User: The target is a Fis-type helix-turn-helix protein: MILDKYDRILLDALLQNGRASFAQLAKLVNLSAPAVAERVAKLEASGVITGYEAKVDLSKVGLPIQCIIELRMGSHGNQQAYDDLWKIPELIQCHRVTGDPCVIMRAAVDSMPHLEDLINRIAQFGFSKTSIVLSTAVERSLPSGHLVPQGRQESTKERKPLKARADA

The starting binder is an antibody Fv: VH: QVQLQQSGAELVRPGTSVKVSCKASGYTFTSYNIQWIKQRPGQGLEWIGVINPNNGNIDYNANFKGKATLTADKSSSIVYMQLSSLTSDDSAVYFCARGSEGSYRAFAYWGQGTTLTVSS VL: DVVMTQTPLSLPVSLGDQASISCSSSQSLDDFIDLINLHWYLQKPGQSPKLLIYKVSRRASGVPDRFSGSGSGTYFTLKISRVEAEDLGVYFCSQASTQQITFGGGTKLEIK

Folding the sequences together gives this model.
């Protein structure tokens, strides 16, 4: 499917608010609500939109600690080991990667003792290295400006080189 | 109750192979990795490698790749270590070990050791 | 590989003395989640090693509280507040903070 100007604007709007009504979207792109509904249905049917879900603040549901776990497994051809690893419930993202580690994972746990238990269970799969997430400065579904070009500050001025951000 | 029972002492000739066994009991065999450690007479300890007996994953010390081969038999709860192309440098006591419940890489349980002598 | 260096190589003591054994690593073993995999073992003559202390300071099951461990970074210490006859033997440190587990060369605790 090739995305036209309207498809890109609708997708960008839905990434900001997945509960946007067809009327709200229609106003945004200056098309009729039925025309927007048809376009969104095509985006869903083609698999460009794979689903909708709530975004959750993990700390408000009892999971204040996130970590990144790098795992190096000694035997790479063992699919059963990967299948068992994927079943670990604390893991919220798992990536098979190139390079020194075999897998990079993101996990969420409720306490430091819980984290120690998780790490001990992962150690049965190989050698792991764990980093605690101090903050998440950026979390986007797509690169900035990919759908709707802009956002580029018109200035070529350097930004404040001394500015310390509290949220980083 | 957790026990690791190793096979008996071996006297072998250079250039041959030997297979040492480690029979586990008193716990769920597939729930813990088995480590192997070498100790030459009057010397320190050297880690050989580790096997996951559930899925067969193995990790070796680089110094023992090609020298040691680890296998496991779930039905008998035995881990094996085969040493190949034996030389006098392979004469040592060999231990199997299992990690603690709180740290799988801190060895709380050890076999009694298997003495390997490679004849001069 | 991380090289583990123990001092002293031999530590003569009288029963009831305090003993202190040091272990240093060729690189930092620090982990920002405070899970340093530095362990201590005792091997008596003719026996397998026995786990005494794991993760720097945690006593293994059945280990008396006269044994304590401490340290961070590249320097770690095992202390025995009052040496008893059953404490004699060779002490080994081990690091498991890297993929390859490595051991110190040992410290022999023996009677003067």
């Amino acid at each position: 499917m090739i995305l036209d100007k309207y498809d890109r604007i609708l997708l960008d709007a839905l990434l900001q608010n997945g509960r946007a009504s067809f009327a709200q979207l229609a106003k945004l792109v200056n098309l009729s609500a039925p025309a927007v509904a048809e376009r969104v249905a095509k985006l869903e049917a083609s698999g460009v939109i794979t689903g909708y879900e709530a975004k959750v603040d993990l700390s408000k549901v009892g999971l204040p600690i996130q970590c990144i776990i790098e795992l190096r497994m000694g035997s790479h051809g063992n699919q059963q080991a990967y299948d068992d690893l994927w079943k670990i419930p604390e893991l919220i993202q798992c990536h098979r990667v190139t390079g020194d580690p075999c897998v990079i994972m993101r996990a969420a746990v409720d306490s430091m003792p819980h984290l120690e238990d998780l790490i001990n269970r992962i150690a049965q799969f190989g050698f792991s290295k764990t980093s605690i997430v101090l903050s998440t400065a950026v979390e986007r579904s797509l690169p900035s400006g990919h759908l709707v070009p802009q956002g580029r500050q018109e200035s070529t001025k350097e930004r404040k080189p001394l500015k310390a951000r509290a949220d980083a | 109750q957790v026990q690791l029972q190793q096979s008996g002492a071996e006297l072998v000739r250079p250039g041959t192979s030997v297979k040492v066994s480690c029979k586990a009991s008193g716990y769920t065999f597939t729930s813990y990795n088995i480590q192997w450690i070498k100790q030459r007479p009057g010397q320190g300890l050297e880690w050989i490698g580790v096997i996951n007996p559930n899925n067969g994953n193995i990790d070796y010390n680089a110094n023992f790749k090609g020298k040691a081969t680890l296998t496991a038999d779930k039905s008998s709860s035995i881990v094996y270590m085969q040493l190949s192309s034996l030389t006098s440098d392979d004469s040592a006591v060999y231990f199997c070990a299992r990690g603690s419940e709180g740290s799988y890489r801190a060895f709380a349980y050890w076999g009694q050791g298997t003495t390997l002598t490679v004849s001069s | 590989d991380v090289v583990m260096t123990q001092t002293p190589l031999s530590l003569p003591v009288s029963l009831g003395d305090q003993a202190s054994i040091s272990c240093s690593s060729s690189q930092s073993l620090d982990d920002f989640i405070d899970l340093i995999n530095l362990h201590w073992y005792l091997q008596k003559p003719g026996q397998s090693p026995k786990l005494l202390i794991y993760k720097v300071s945690r006593r293994a099951s059945g280990v008396p509280d006269r044994f304590s461990g401490s340290g961070s970074g590249t320097y770690f210490t095992l202390k025995i507040s009052r040496v008893e006859a059953e404490d004699l033997g060779v002490y080994f440190c081990s690091q498991a903070s890297t993929q390859q587990i490595t051991f110190g060369g040992g410290t022999k605790l023996e009677i003067k």

How does it sit?

Model: Structures and binding outcomes here are all predictions, with no measurements behind them. H: and L: mark the heavy and light chains, each numbered sequentially; unprefixed residues are the target's.

H:Ser31, H:Asn33, H:Asn52 and H:Tyr104 hydrogen-bond to Gln124, on a helix. CDR-H2 lies along the loop holding Gly74, Ser75 and Asn78. L:Phe32 and L:Ile33 rest on a strand at Thr130, while L:Lys55 and L:Arg58 form salt bridges with Glu116. This design is the first reference, the best so far, on which each candidate is built and judged.

User: Is L:Arg58 to Ile a stronger binder, weaker, or no different?

Model: Weaker, by prediction. The candidate has no reliable pose, but isoleucine cannot replace this CDR-L2 arginine's salt bridge with Glu116, which is the likely cost.

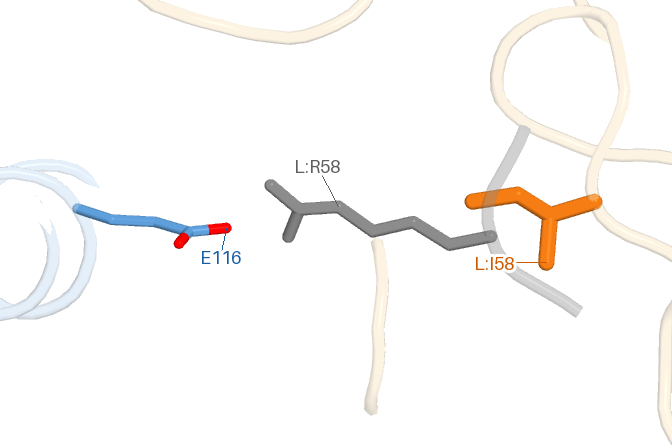
L:Arg58 to Ile beside Glu116, with the old side chain gray, the new one orange and target residues blue. These views use one predicted model apiece and draw its polar contacts as dashes; the description keeps to bonds found in a majority of the models.

User: Give me a call on H:Ser31 to Gln with H:Asn33 to Leu.

Model: Cut; predicted binding worsens, and the pose is uncertain. In CDR-H1, H:Ser31 bonds to Gln124 through its backbone, which glutamine could also do. H:Asn33 uses its side chain, which leucine cannot imitate, so that change is the likelier culprit.

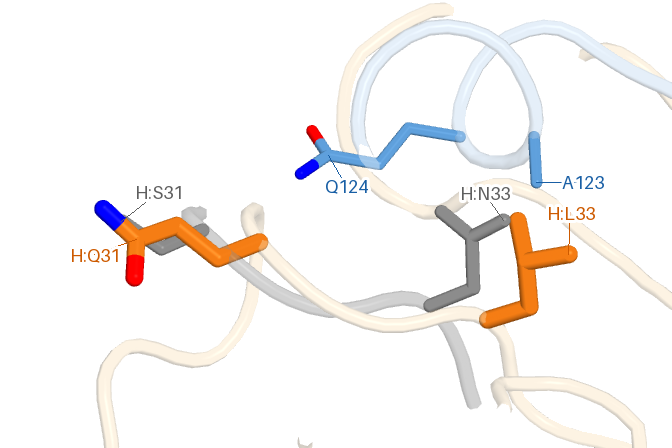
H:Ser31 to Gln and H:Asn33 to Leu, with Ala123 and Gln124.

User: Do H:Tyr32 to Trp and L:Phe32 to Trp enhance binding?

Model: No, predicted binding is diminished. In the reference, H:Tyr32 grazes Gln124 and L:Phe32 leans on Thr130. The larger rings may fit poorly, but no dependable pose shows which is responsible.

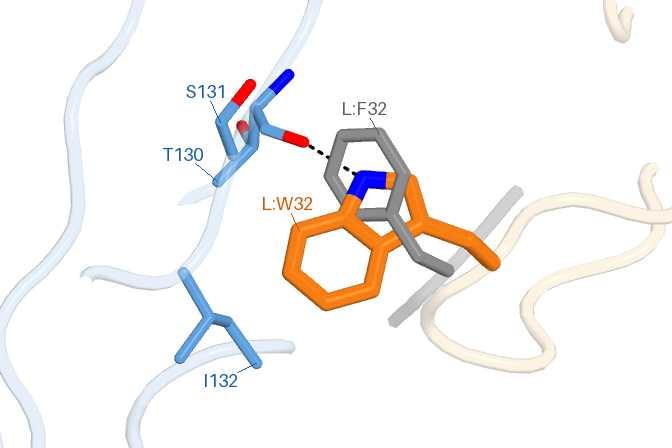
L:Phe32 to Trp, with Thr130, Ser131 and Ile132.

User: Would H:Ser31 to Gln with H:Asn57 to Trp beat the reference?

Model: Most likely yes, by a large predicted margin, so this becomes the reference. H:Gln31 keeps the backbone bond to Gln124. In CDR-H2, H:Asn57 only skims the target, whereas tryptophan packs against Met73, Gln124, Phe125 and Gly126 and hydrogen-bonds to Met73's backbone. A broad ring with an NH donor suits this partly hydrophobic patch, though the gain belongs to the pair.

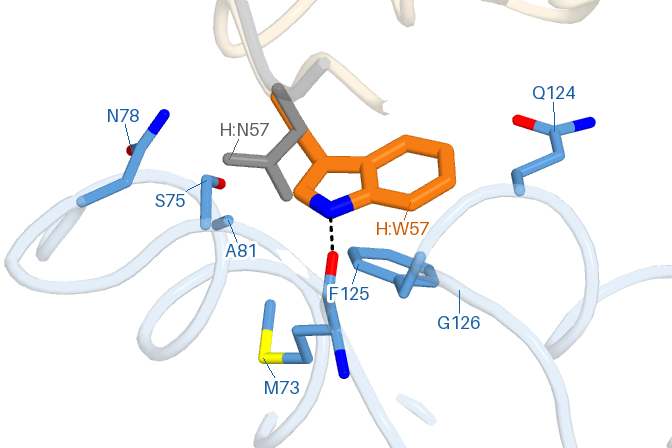
H:Asn57 to Trp among Met73, Gln124, Phe125 and Gly126.

User: How would you class H:Tyr104 to Phe with L:Phe32 to Asn?

Model: As a stronger predicted binder, and the new reference. In CDR-H3, H:Phe104 gives up tyrosine's hydrogen bond to Gln124 but retains the backbone bond to Asn120 and the packing on both residues. In CDR-L1, L:Phe32 has no lasting contact in the previous reference, while asparagine hydrogen-bonds to Ser131 and Thr130's backbone. Either change could supply the gain.

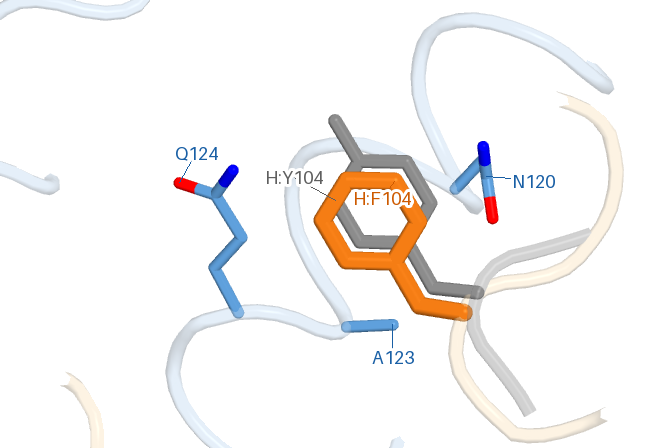
H:Tyr104 to Phe, with Asn120, Ala123 and Gln124.

User: Keep or cut H:Asp59 to Arg with H:Arg105 to Gly?

Model: Cut; predicted binding is far worse, with no trustworthy pose. H:Asp59 only brushes Gly74 and Ser75, and H:Arg105 brushes Phe127, so lost contacts explain little. Reversing a charge near Arg72 could hurt, as could loosening CDR-H3 with glycine.

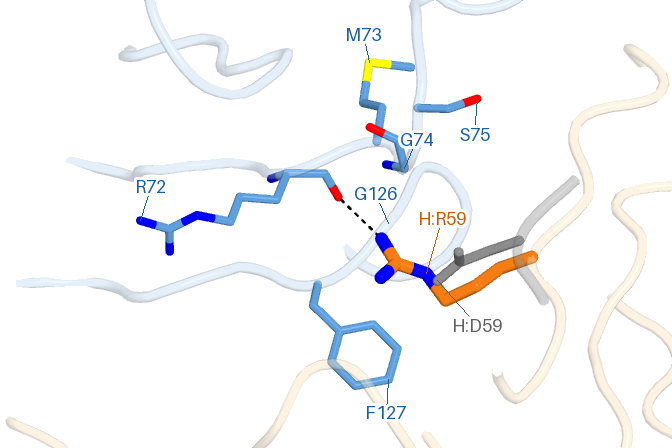
H:Asp59 to Arg, with Arg72, Gly74, Ser75 and Phe127.

User: Is binding enhanced by L:Leu35 to Ser with L:Arg58 to Trp?

Model: No, it is predicted to fall. Serine hardly reaches Glu116, where leucine packs, and tryptophan loses the salt bridge without finding another partner. H:Gly102 gains a backbone bond to Asn120, but L:Asn32 loses its bond to Thr130. As with isoleucine at L:58, the missing positive charge may matter.

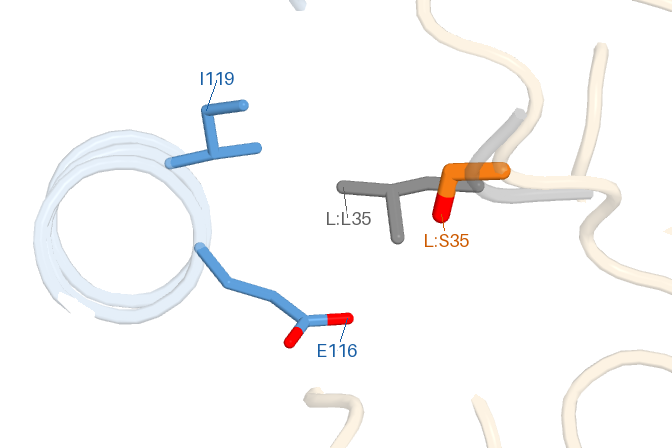
L:Leu35 to Ser, with Glu116 and Ile119.

User: If built, would L:Asp31 to Glu beat the reference?

Model: Probably not; it is predicted to fall short. Neither side chain holds a steady contact, yet L:Asn32 loses its hydrogen bonds and L:Leu35 leaves Glu116. The longer side chain may unsettle CDR-L1.

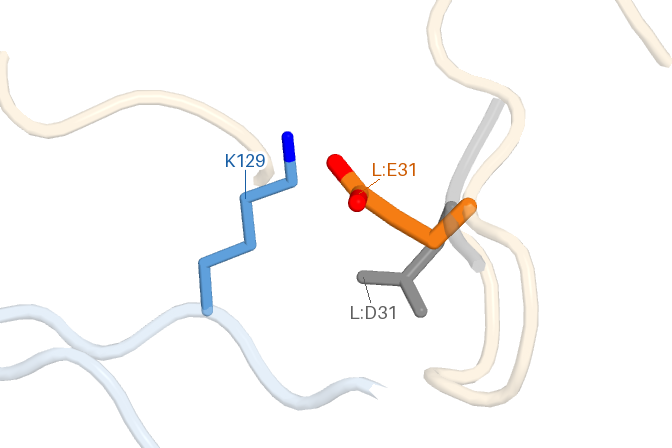
L:Asp31 to Glu near Lys129.

User: Stronger, weaker or unchanged for H:Ile58 to Leu?

Model: About unchanged in the prediction, so the reference stays. Both side chains scarcely touch Met73, so reshaping this CDR-H2 residue probably matters little.

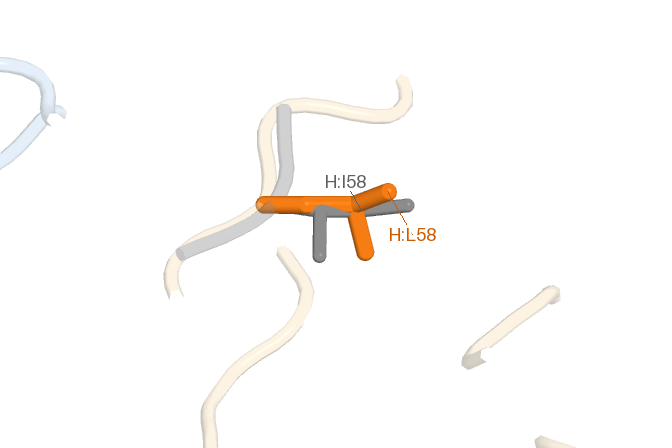
H:Ile58 to Leu, with no target residue close enough to draw.

User: What is the call on H:Gln31 to Tyr with H:Asn33 to Val?

Model: Cut; modelled binding worsens. H:Tyr31 loses the backbone bond to Gln124. H:Val33 still packs there but cannot make asparagine's hydrogen bond. This echoes the leucine candidate, although neither isolates H:33.

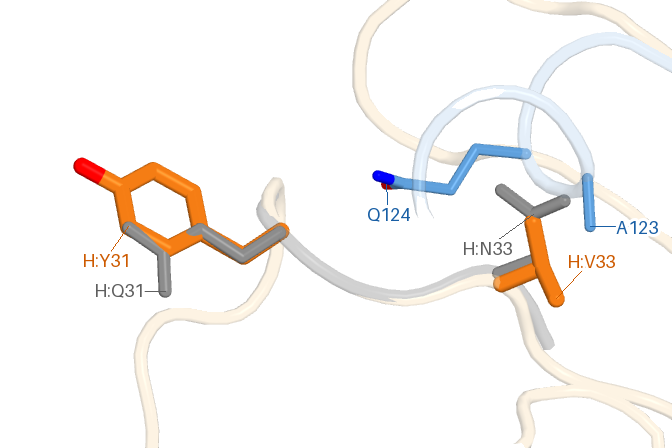
H:Gln31 to Tyr and H:Asn33 to Val, with Ala123 and Gln124.

User: Does H:Phe104 to Gln enhance binding?

Model: Yes, predicted binding is enhanced, making this the reference. Glutamine keeps the backbone bond and packing at Asn120 and trades packing on Gln124 for Ala123. H:Thr30 also gains a backbone bond to Gln124. A slimmer, flexible side chain may let the heavy chain settle better against this helix.

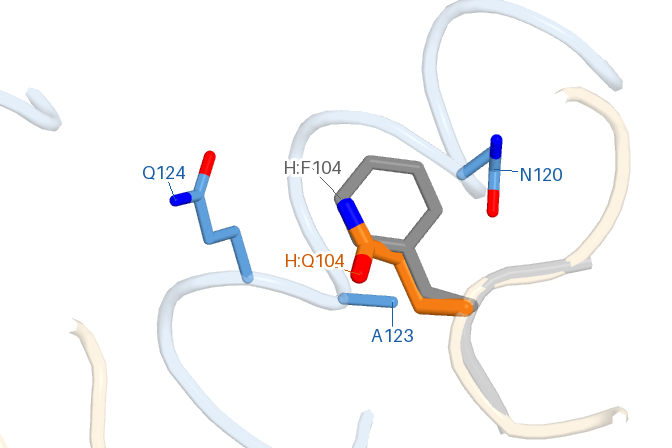
H:Phe104 to Gln, with Asn120, Ala123 and Gln124.

User: Would L:Asp31 to Glu with L:Asn32 to Phe outdo the reference?

Model: Probably not; predicted binding is weaker. L:Glu31 now forms a salt bridge with Lys129, but phenylalanine forfeits the bonds to Thr130 and Ser131, and L:Leu35 again leaves Glu116. The new charge pair apparently cannot make up for a disturbed loop.

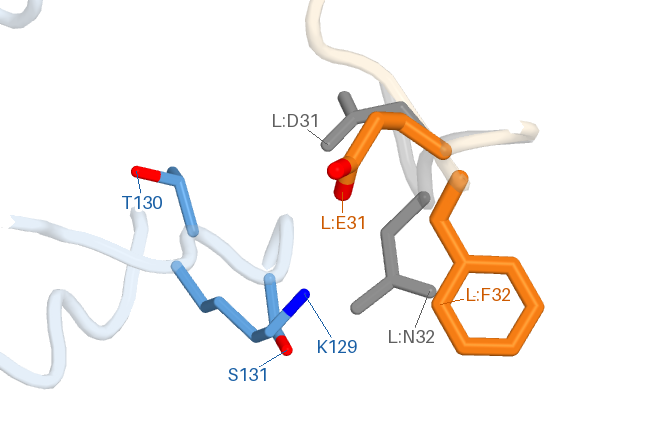
L:Asp31 to Glu and L:Asn32 to Phe, with Lys129, Thr130 and Ser131.

User: Where does H:Gln31 to Asn fall?

Model: Essentially no predicted change, and glutamine stays. In this reference H:Gln31 only grazes Gln124, as does the shorter amide, so there seems little to gain or lose.

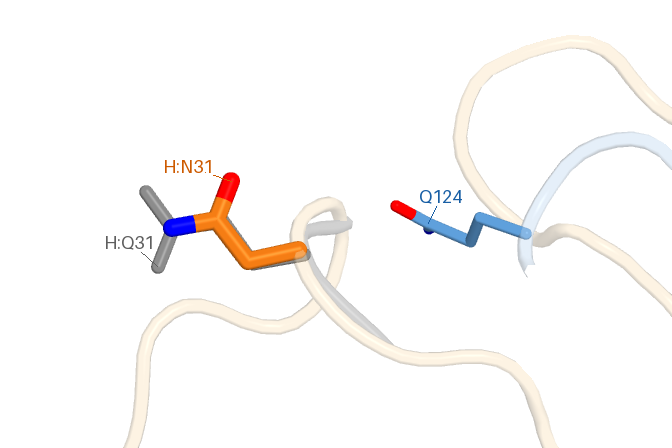
H:Gln31 to Asn beside Gln124.

User: Keep, cut or indifferent on H:Arg105 to Phe with L:Asn32 to Phe?

Model: Indifferent; predicted binding is flat, and the reference stands. H:Phe105 packs on Ala123 and Phe127, which arginine hardly engages. H:Trp47 and L:Ile101 also meet Phe127 as L:Gln99 lets go. Meanwhile, L:Phe32 loses asparagine's hydrogen bonds. The changes could cancel, or each could matter little.

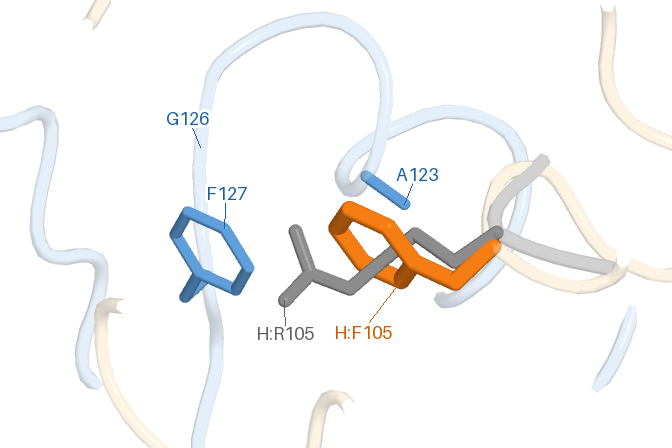
H:Arg105 to Phe, with Ala123, Gly126 and Phe127.

User: Does H:Arg105 to Phe alone enhance binding?

Model: No, it is computed to be essentially unaltered and is not carried forward. The same packing forms around Phe127, again without L:Gln99, and H:Gly56 adds a backbone bond to Asn78, all to no net benefit. Since the outcome is similar with either residue at L:32, that asparagine's bonds seem dispensable, at least alongside H:Phe105.

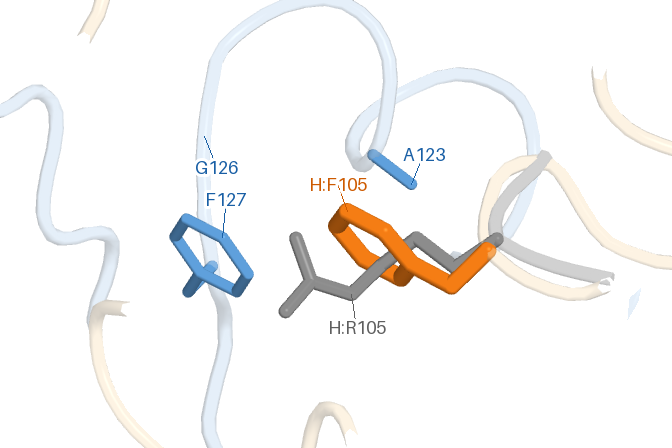
H:Arg105 to Phe as a lone change, with Ala123, Gly126 and Phe127.

User: Which design is best overall?

Model: The one carrying H:Ser31 to Gln, H:Asn57 to Trp, H:Tyr104 to Gln and L:Phe32 to Asn. It is predicted to bind far better than the start, with moderate confidence in its interface.

Its sequence is: VH: QVQLQQSGAELVRPGTSVKVSCKASGYTFTQYNIQWIKQRPGQGLEWIGVINPNNGWIDYNANFKGKATLTADKSSSIVYMQLSSLTSDDSAVYFCARGSEGSQRAFAYWGQGTTLTVSS VL: DVVMTQTPLSLPVSLGDQASISCSSSQSLDDNIDLINLHWYLQKPGQSPKLLIYKVSRRASGVPDRFSGSGSGTYFTLKISRVEAEDLGVYFCSQASTQQITFGGGTKLEIK

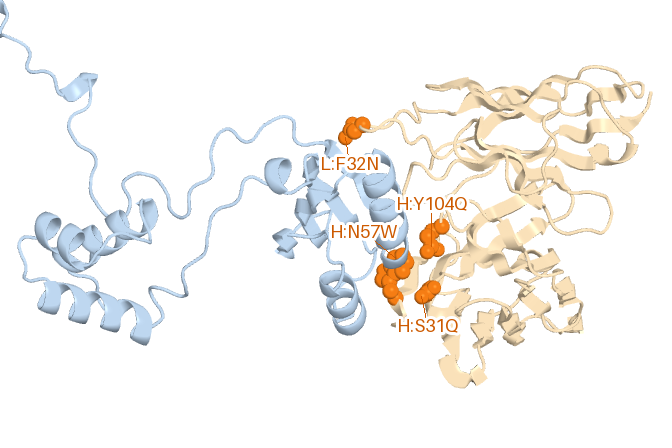
The whole final complex, with the target pale blue, the binder pale orange and side chains that differ from the start as orange spheres.

User: What does this target want from a binder?

Model: The predictions favor polar partners for Gln124, namely H:Asn33, H:Asn52 and the backbone of H:Thr30, beside a large aromatic at H:57 covering Met73, Phe125 and Gly126. At H:104 they prefer glutamine to phenylalanine, with the backbone bonded to Asn120. H:Asn54 and H:Asn55 add hydrogen bonds to Asp84.

On the light chain, they favor positive charges at L:55 and L:58 facing Glu116, with L:Leu35 packed alongside and L:Ile33 against Thr130 and Ile132. Asparagine at L:32 suits the neighboring strand but does not appear essential.

They argue against hydrophobic replacements for L:Arg58 and glutamate at L:31. On evidence from paired changes only, they also disfavor hydrophobic residues at H:33, tryptophan at both H:32 and L:32, and especially H:Arg59 with H:Gly105. Conservative swaps at H:31 and H:58, or extra packing on Phe127, bring no predicted gain.